Nanobody design against a bacterial glutaredoxin family protein

The target is a bacterial glutaredoxin family protein with the sequence: MSTPQLQRHRVIVFTTPTCPWCTRAKSYLRQHRIAFREVDVSRDPTAARDLVRRTGQTGVPVVEIDGKPIVGFDRARVDRALGLTGTRR

Starting nanobody: EVQLLESGGGEVQPGGSLRLSCAASGFTFSNSIMSWYRQAPGKQREWVSTISITGKTDYAESVKGRFTISRDNAKNTLYLQMSSLRAEDTAVYYCARLLFFDAGSTRDDLVVWGQGTLVTVKP

Modelled complex:
């Protein structure tokens, strides 16, 4: 018997402490059992500068999946990057 | 109205020191990540340093060990202490506020810039 194995992804969520959409993004990832690291950009000047340089903007959350940043909690893009499109039934 | 006003620029000999100040108004300074940028004639604006809301700092490699960013939240003021100045440090220096927002909100001017203060290091 062989069960399809979920692909493991390197997931980082860039947040600030007072960000409701950051909370929603993290809850969504937890609901789907996706491991992730959280980076609070308000406390990490290197991350803050790098995020602005890489994305051209200062919006959070940014959900980085396998090195590719998704600005905002764009559920459709997150689903595609994580291969979750078959689980939305 | 958000305003950033830089001061402290001027002419200095090589090896000299200057302290730049940035007076901030119209926002909660203590909750903002603040940065310094600079622009030399004919070049793109380049990042110099960033300070977090808790006072943690980072620097461009070209200025590490010579420049120190700091903030005084009681005075709503950002500082850049520049030492061991070189000709290549000649530039207009800009104070910048980096406001990280919930991406579900309006994406208005989220990097707010000051008018700049000129630093000239004589050859």
């Amino acid at each position: 018997m062989s069960t399809p194995q979920l692909q493991r992804h390197r997931v980082i969520v860039f947040t600030t402490p007072t960000c409701p959409w950051c909370t929603r993004a993290k809850s969504y990832l937890r609901q789907h059992r996706i491991a992730f690291r959280e980076v609070d950009v308000s406390r990490d000047p290197t991350a803050a500068r790098d995020l602005v340089r890489r994305t051209g903007q200062t919006g959070v959350p940014v959900v980085e999946i396998d090195g590719k940043p998704i600005v905002g909690f764009d559920r459709a893009r997150v689903d595609r990057a994580l291969g979750l499109t078959g689980t939305r039934r | 109205e958000v305003q950033l006003l830089e001061s402290g620029g001027g002419e200095v000999q090589p090896g000299g020191s200057l302290r730049l100040s940035c007076a901030a108004s119209g926002f909660t300074f203590s909750n903002s990540i603040m940065s310094w940028y600079r622009q030399a004639p004919g070049k793109q604006r380049e990042w110099v340093s960033t300070i977090s809301i808790t006072g943690k700092t980072d620097y461009a490699e070209s200025v590490k060990g010579r420049f120190t960013i700091s903030r005084d939240n009681a005075k709503n003021t950002l500082y850049l202490q520049m030492s061991s100045l070189r000709a290549e440090d000649t530039a207009v220096y800009y104070c910048a506020r980096l406001l990280f927002f919930d991406a579900g909100s309006t994406r208005d001017d989220l990097v707010v810039w000051g008018q700049g203060t000129l630093v000239t290091v004589k050859p």

All structures and outcomes here are computed predictions, and none has been tested by experiment.

Step 1. Looked at leucine in place of Ala103 in the binder's CDR3 (numbering is sequential along each chain). Predicted call: binding is about the same. Neither version settles into a reliable pose, so there are no contacts to compare. The starting design remains the parent sequence.

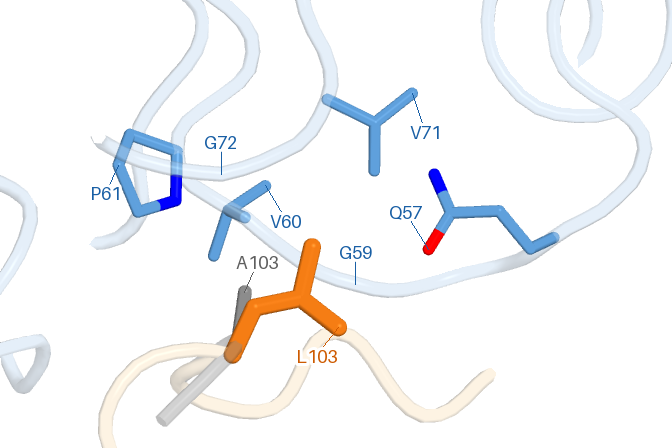
Leucine in place of Ala103 near target Gly59, Val60 and Val71, with the old side chain gray, the new one orange and target residues blue. Only one of the repeated predictions is pictured each time, with dashes for its possible hydrogen bonds; only those that persist from model to model count as bonds in the text.

Step 2. Effect of isoleucine in place of CDR3's Val111 on predicted binding: improved. The binder now takes a definite pose, with Ile111 against target Thr58. The extra methyl group may help the side chain reach this target loop. Ile111 joins the parent sequence.

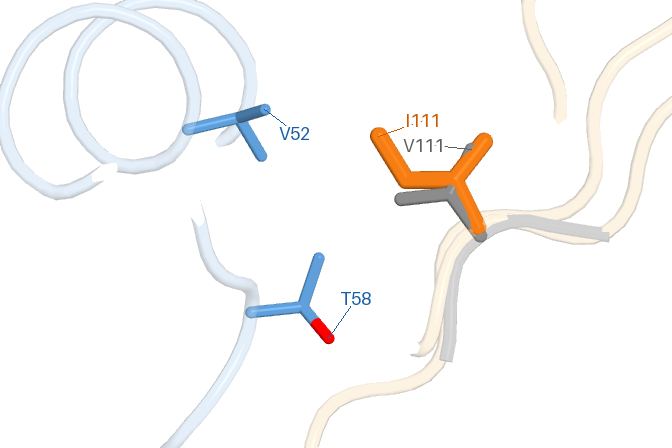
Isoleucine in place of Val111, with target Val52 and Thr58.

Step 3. Tried leucine in place of Phe100 in CDR3; binding drops, per model. The phenylalanine ring sits among target Thr16, Val41, Ala48, Leu51, Thr58 and Val60, a largely nonpolar patch. With leucine, the binder cannot be placed reliably. Leucine is also hydrophobic, but probably lacks the size and flat shape to cover this surface. Phe100 stays.

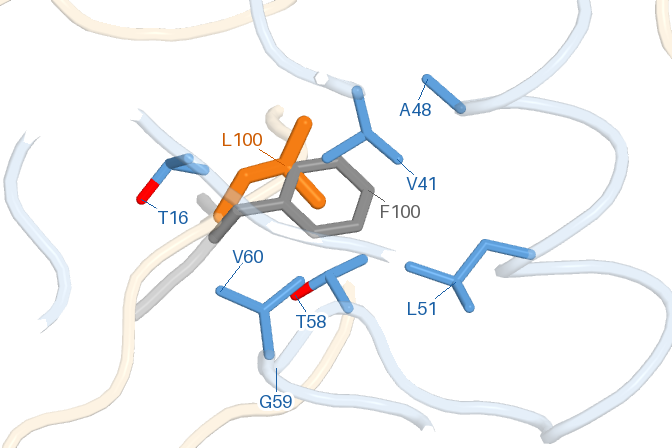
Leucine in place of Phe100, with target Val41, Ala48, Leu51 and Val60.

Step 4. Looked at tyrosine in place of Phe100. Predicted call: reduces binding. The pose again becomes uncertain, although the ring is retained. A plausible reason is that the added hydroxyl crowds the patch or is buried without a hydrogen bond partner. The parent sequence is unchanged.

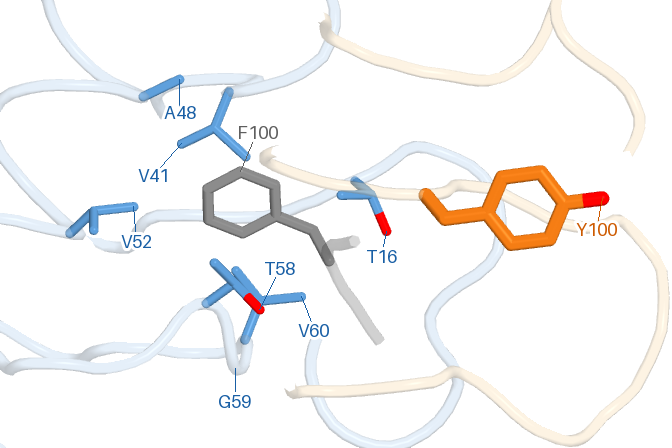
Tyrosine in place of Phe100, laid onto the parent's pose, with target Val41, Ala48, Val52 and Val60.

Step 5. Effect of glutamine in place of CDR2's Lys56 on predicted binding: reduced. Lysine rests against target Pro45, while the variant has no dependable pose. Lysine's long hydrocarbon stem may suit the proline ring, or its charge may matter near target Asp44. Lys56 stays.

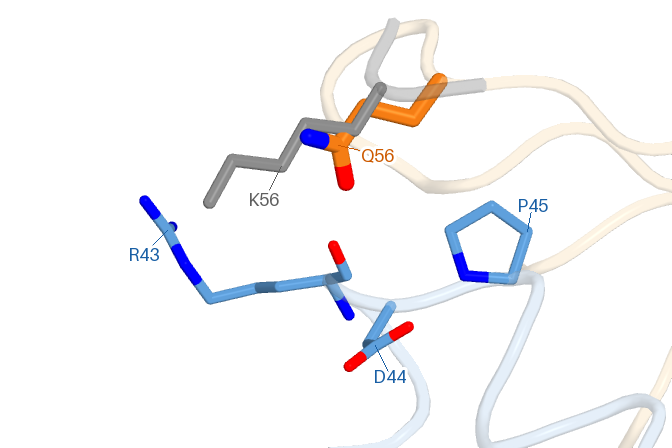
Glutamine in place of Lys56, with target Arg43, Asp44 and Pro45.

Step 6. Tried valine in place of both Ile33 in CDR1 and Thr54 in CDR2; binding rises, per model. Val33 keeps isoleucine's contact with target Ser42 but no longer reaches Ala48. Val54 lies against target Arg43 as threonine does, with a methyl replacing the hydroxyl. Less crowding or better nonpolar packing could be responsible, and this step cannot separate them. Both changes carry forward.

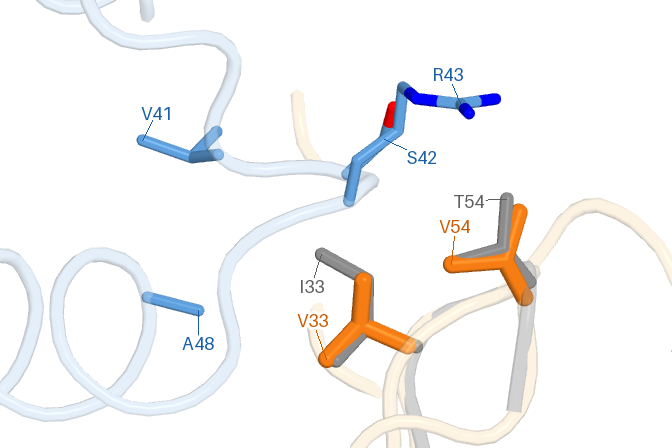
Valines in place of Ile33 and Thr54, with target Ser42, Arg43 and Ala48.

Step 7. Looked at glycine in place of Ala103. Predicted call: little effect on binding. Alanine's contact with target Gly59 disappears, while binder Phe100 picks up one with target Val60. The main-chain hydrogen bond from position 103 to that valine needs no side chain and survives, which may explain the tolerance. Ala103 stays.

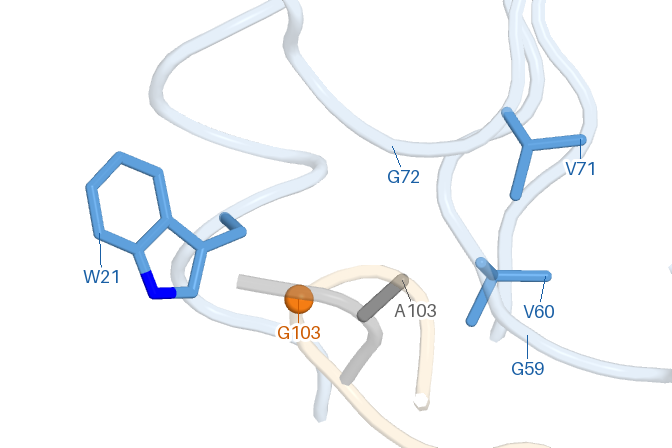
Glycine in place of Ala103, with target Gly59, Val60 and Val71.

Step 8. Effect of aspartate in place of CDR2's Ser52, with leucine in place of CDR3's Asp102, on predicted binding: greatly reduced. In the parent sequence, Ser52 touches target Arg43, and Asp102 touches target Cys19 and Trp21 while hydrogen bonding to the Trp21 backbone. The variant has no reliable pose. Leucine's side chain cannot make that bond, and aspartate may fit poorly at position 52 despite the nearby positive charge. Either could be responsible, and neither is kept.

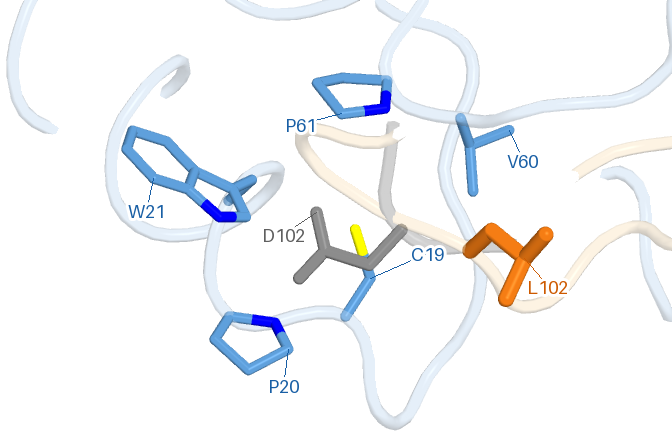
Leucine in place of Asp102, with target Cys19, Pro20 and Trp21.

Step 9. Tried arginine in place of Phe101 in CDR3; binding rises sharply, per model. Position 101 keeps its backbone hydrogen bond with target Val60 and adds one with target Thr58, while binder Phe100 loses touch with target Thr16. The new bond joins the two main chains, so arginine may help by letting CDR3 align with the target loop. The contacts show no direct role for its charge. Arg101 joins the parent sequence.

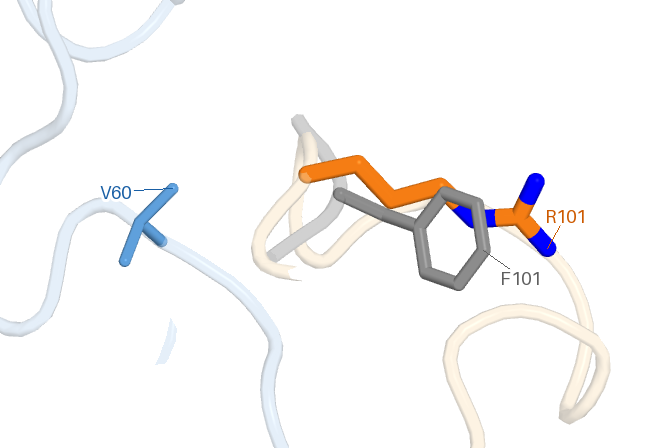
Arginine in place of Phe101, with target Val60.

Step 10. Looked at lysine in place of Val33 together with asparagine in place of Phe100. Predicted call: greatly reduces binding. The parent residues contact target Ser42 and the nonpolar patch, respectively, whereas the variant cannot be placed with confidence. Small, polar asparagine is probably a poor substitute for the ring, though lysine's length and charge could also contribute. Both are dropped.

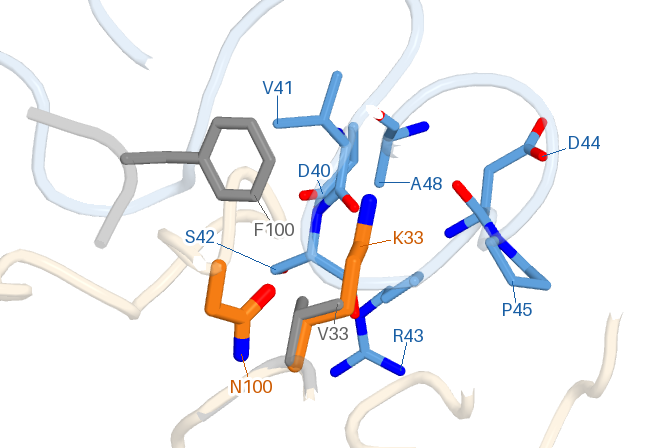
Lysine in place of Val33 and asparagine in place of Phe100, laid onto the parent's pose, with target Val41, Ser42 and Ala48.

Step 11. Effect of methionine in place of Phe100, with histidine in place of Asp102, on predicted binding: reduced. Methionine keeps target Val41, Ala48 and Thr58 and gains Thr16, but misses Leu51 and Val60. Histidine still touches target Trp21 but lacks the hydrogen bond to its backbone. Either loss could account for the result, and the parent sequence stands.

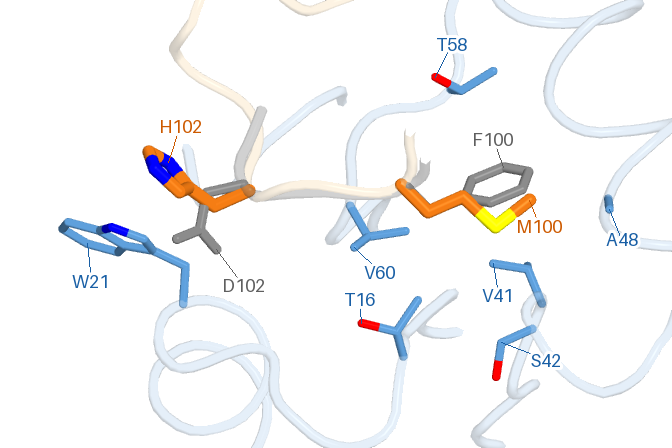
Methionine in place of Phe100 and histidine in place of Asp102, with target Thr16, Trp21, Val41 and Val60.

Step 12. Tried arginine in place of Ala103; binding holds steady, per model. Arginine retains alanine's contacts, hydrogen bonds to target Gln57 and reaches Val71. Binder Asp102 also gains contact with target Cys19 and Pro20. These additions bring no clear benefit, perhaps because holding a long, flexible side chain in place has a cost. Ala103 stays.

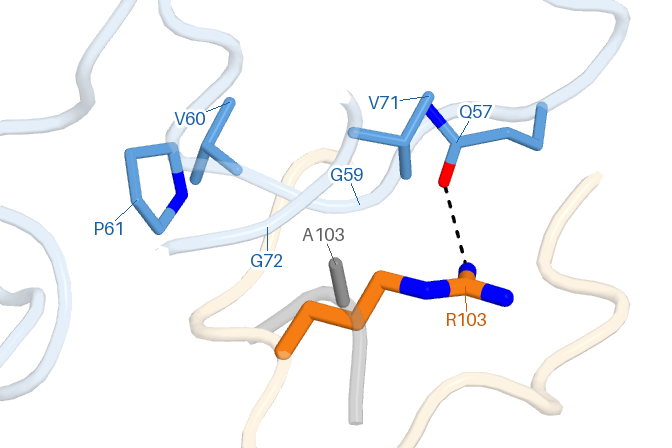
Arginine in place of Ala103, with target Gln57, Gly59 and Val71.

Step 13. Looked at alanine in place of Val33 together with tyrosine in place of Arg101. Predicted call: greatly reduces binding. Alanine loses valine's contact with target Ser42 and finds no lasting replacement. Tyrosine hydrogen bonds to target Gln57 and leans on Thr58 and Gly59, keeping the backbone bond to Val60 but not the one to Thr58. Binder Phe100 regains target Thr16. The gap at position 33 or the missing bond could be to blame. Neither change is kept.

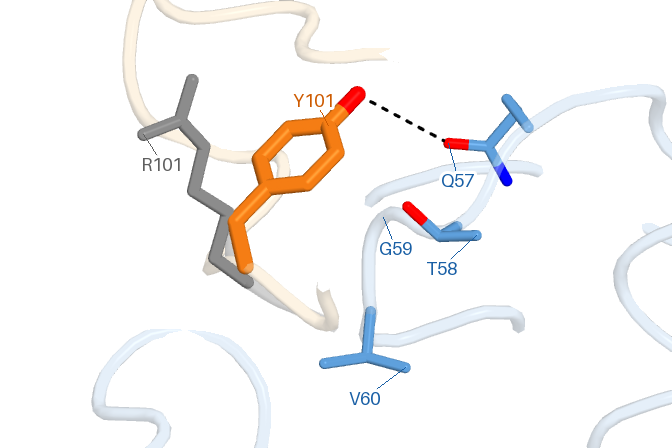
Tyrosine in place of Arg101, with target Gln57, Thr58, Gly59 and Val60.

Step 14. Effect of phenylalanine in place of CDR2's Thr50 on predicted binding: greatly reduced. Threonine touches target Pro45, and the ring extends this along the helix to Ala48 and Arg49. Binder Asp58, however, loses its contact with target Thr46, suggesting that the bulk pushes CDR2 out of position. Thr50 stays.

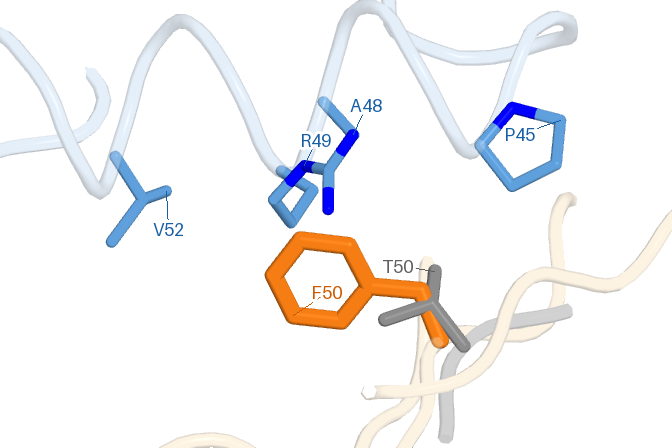
Phenylalanine in place of Thr50, with target Pro45, Ala48 and Arg49.

Step 15. Tried isoleucine in place of Val33 together with leucine in place of Ala103; binding drops sharply, per model. Both positions keep their contacts. Isoleucine adds target Ala48, leucine adds packing against target Val60 and Val71, and binder Asp102 gains target Cys19 and Pro20. These gains do not explain the drop. Position 103 has tolerated several sizes, so crowding by Ile33 is the likelier cause, but it is not isolated here. The parent sequence stands.

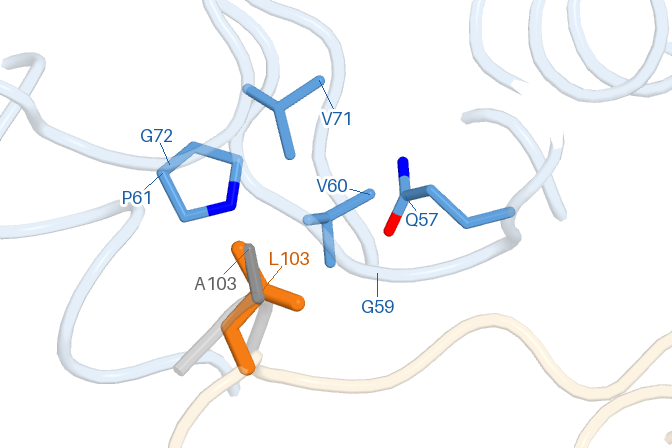
Leucine in place of Ala103, with target Gly59, Val60 and Val71.

Step 16. Looked at methionine in place of Gly104 in CDR3. Predicted call: binding is about the same. Glycine makes no consistent contact, whereas methionine reaches target Trp21. That contact may be too exposed to add much. Gly104 stays.

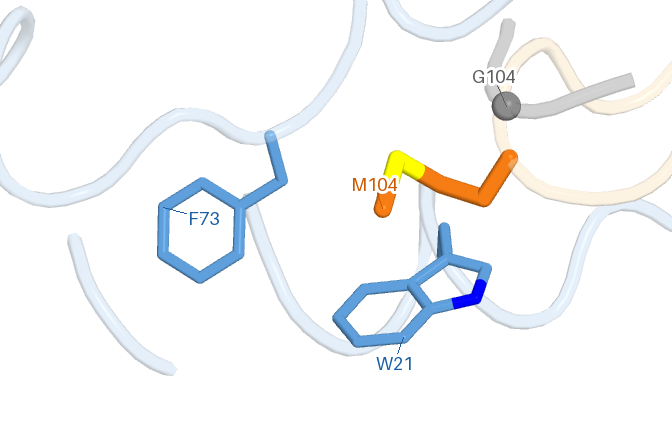
Methionine in place of Gly104, with target Trp21 and Phe73.

Step 17. Effect of tyrosine in place of Arg101, on its own, on predicted binding: comparable to the parent sequence. Both residues make backbone bonds with target Thr58 and Val60, so a positive charge appears unnecessary. This also points to Ala33, alone or in combination with tyrosine, as the source of the loss in step 13. Arg101 stays.

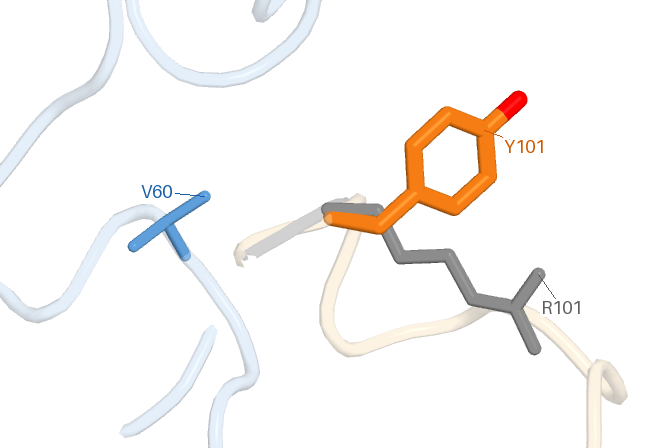
Tyrosine in place of Arg101, with target Val60.

The best design is the parent sequence from step 9, carrying Val33, Val54, Arg101 and Ile111. It is predicted to bind far better than the start, with moderate confidence in the modelled interface.

Final nanobody: EVQLLESGGGEVQPGGSLRLSCAASGFTFSNSVMSWYRQAPGKQREWVSTISIVGKTDYAESVKGRFTISRDNAKNTLYLQMSSLRAEDTAVYYCARLLFRDAGSTRDDLIVWGQGTLVTVKP

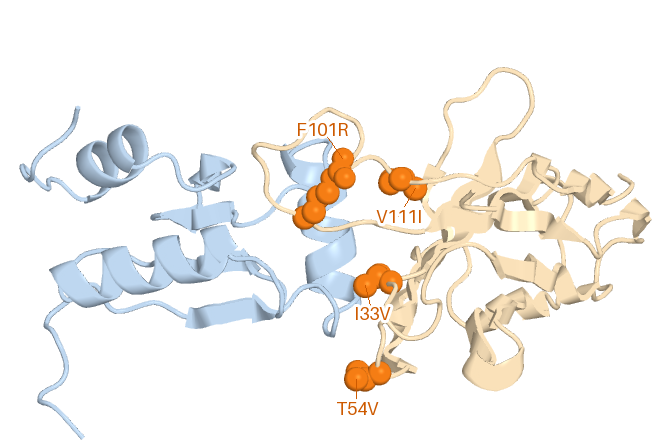
The final complex, with the target pale blue, the binder pale orange and side chains that differ from the start as orange spheres.

Against this target, the predictions favor a CDR3 that pairs its backbone with the target loop from Thr58 to Val60 and sets Phe100 into the adjacent nonpolar patch. Isoleucine is preferred to valine at binder position 111, against target Thr58. Position 101 works with arginine or tyrosine, apparently through main-chain bonds. Asp102, which bonds to the backbone of target Trp21, seems worth keeping, although it is never changed alone. Extra side-chain contacts from positions 103 and 104 bring no predicted gain.

Along target Ser42 to Arg49, the predictions favor compact binder residues, namely Val33, Thr50, Ser52 and Val54, with Lys56 against target Pro45. Binder Trp47, Ile53 and Asp58 support this side but are untested. The things to avoid are replacing Phe100, even with leucine or tyrosine, putting a bulky ring at position 50, exchanging Lys56 for glutamine and, probably, going larger or smaller than valine at position 33.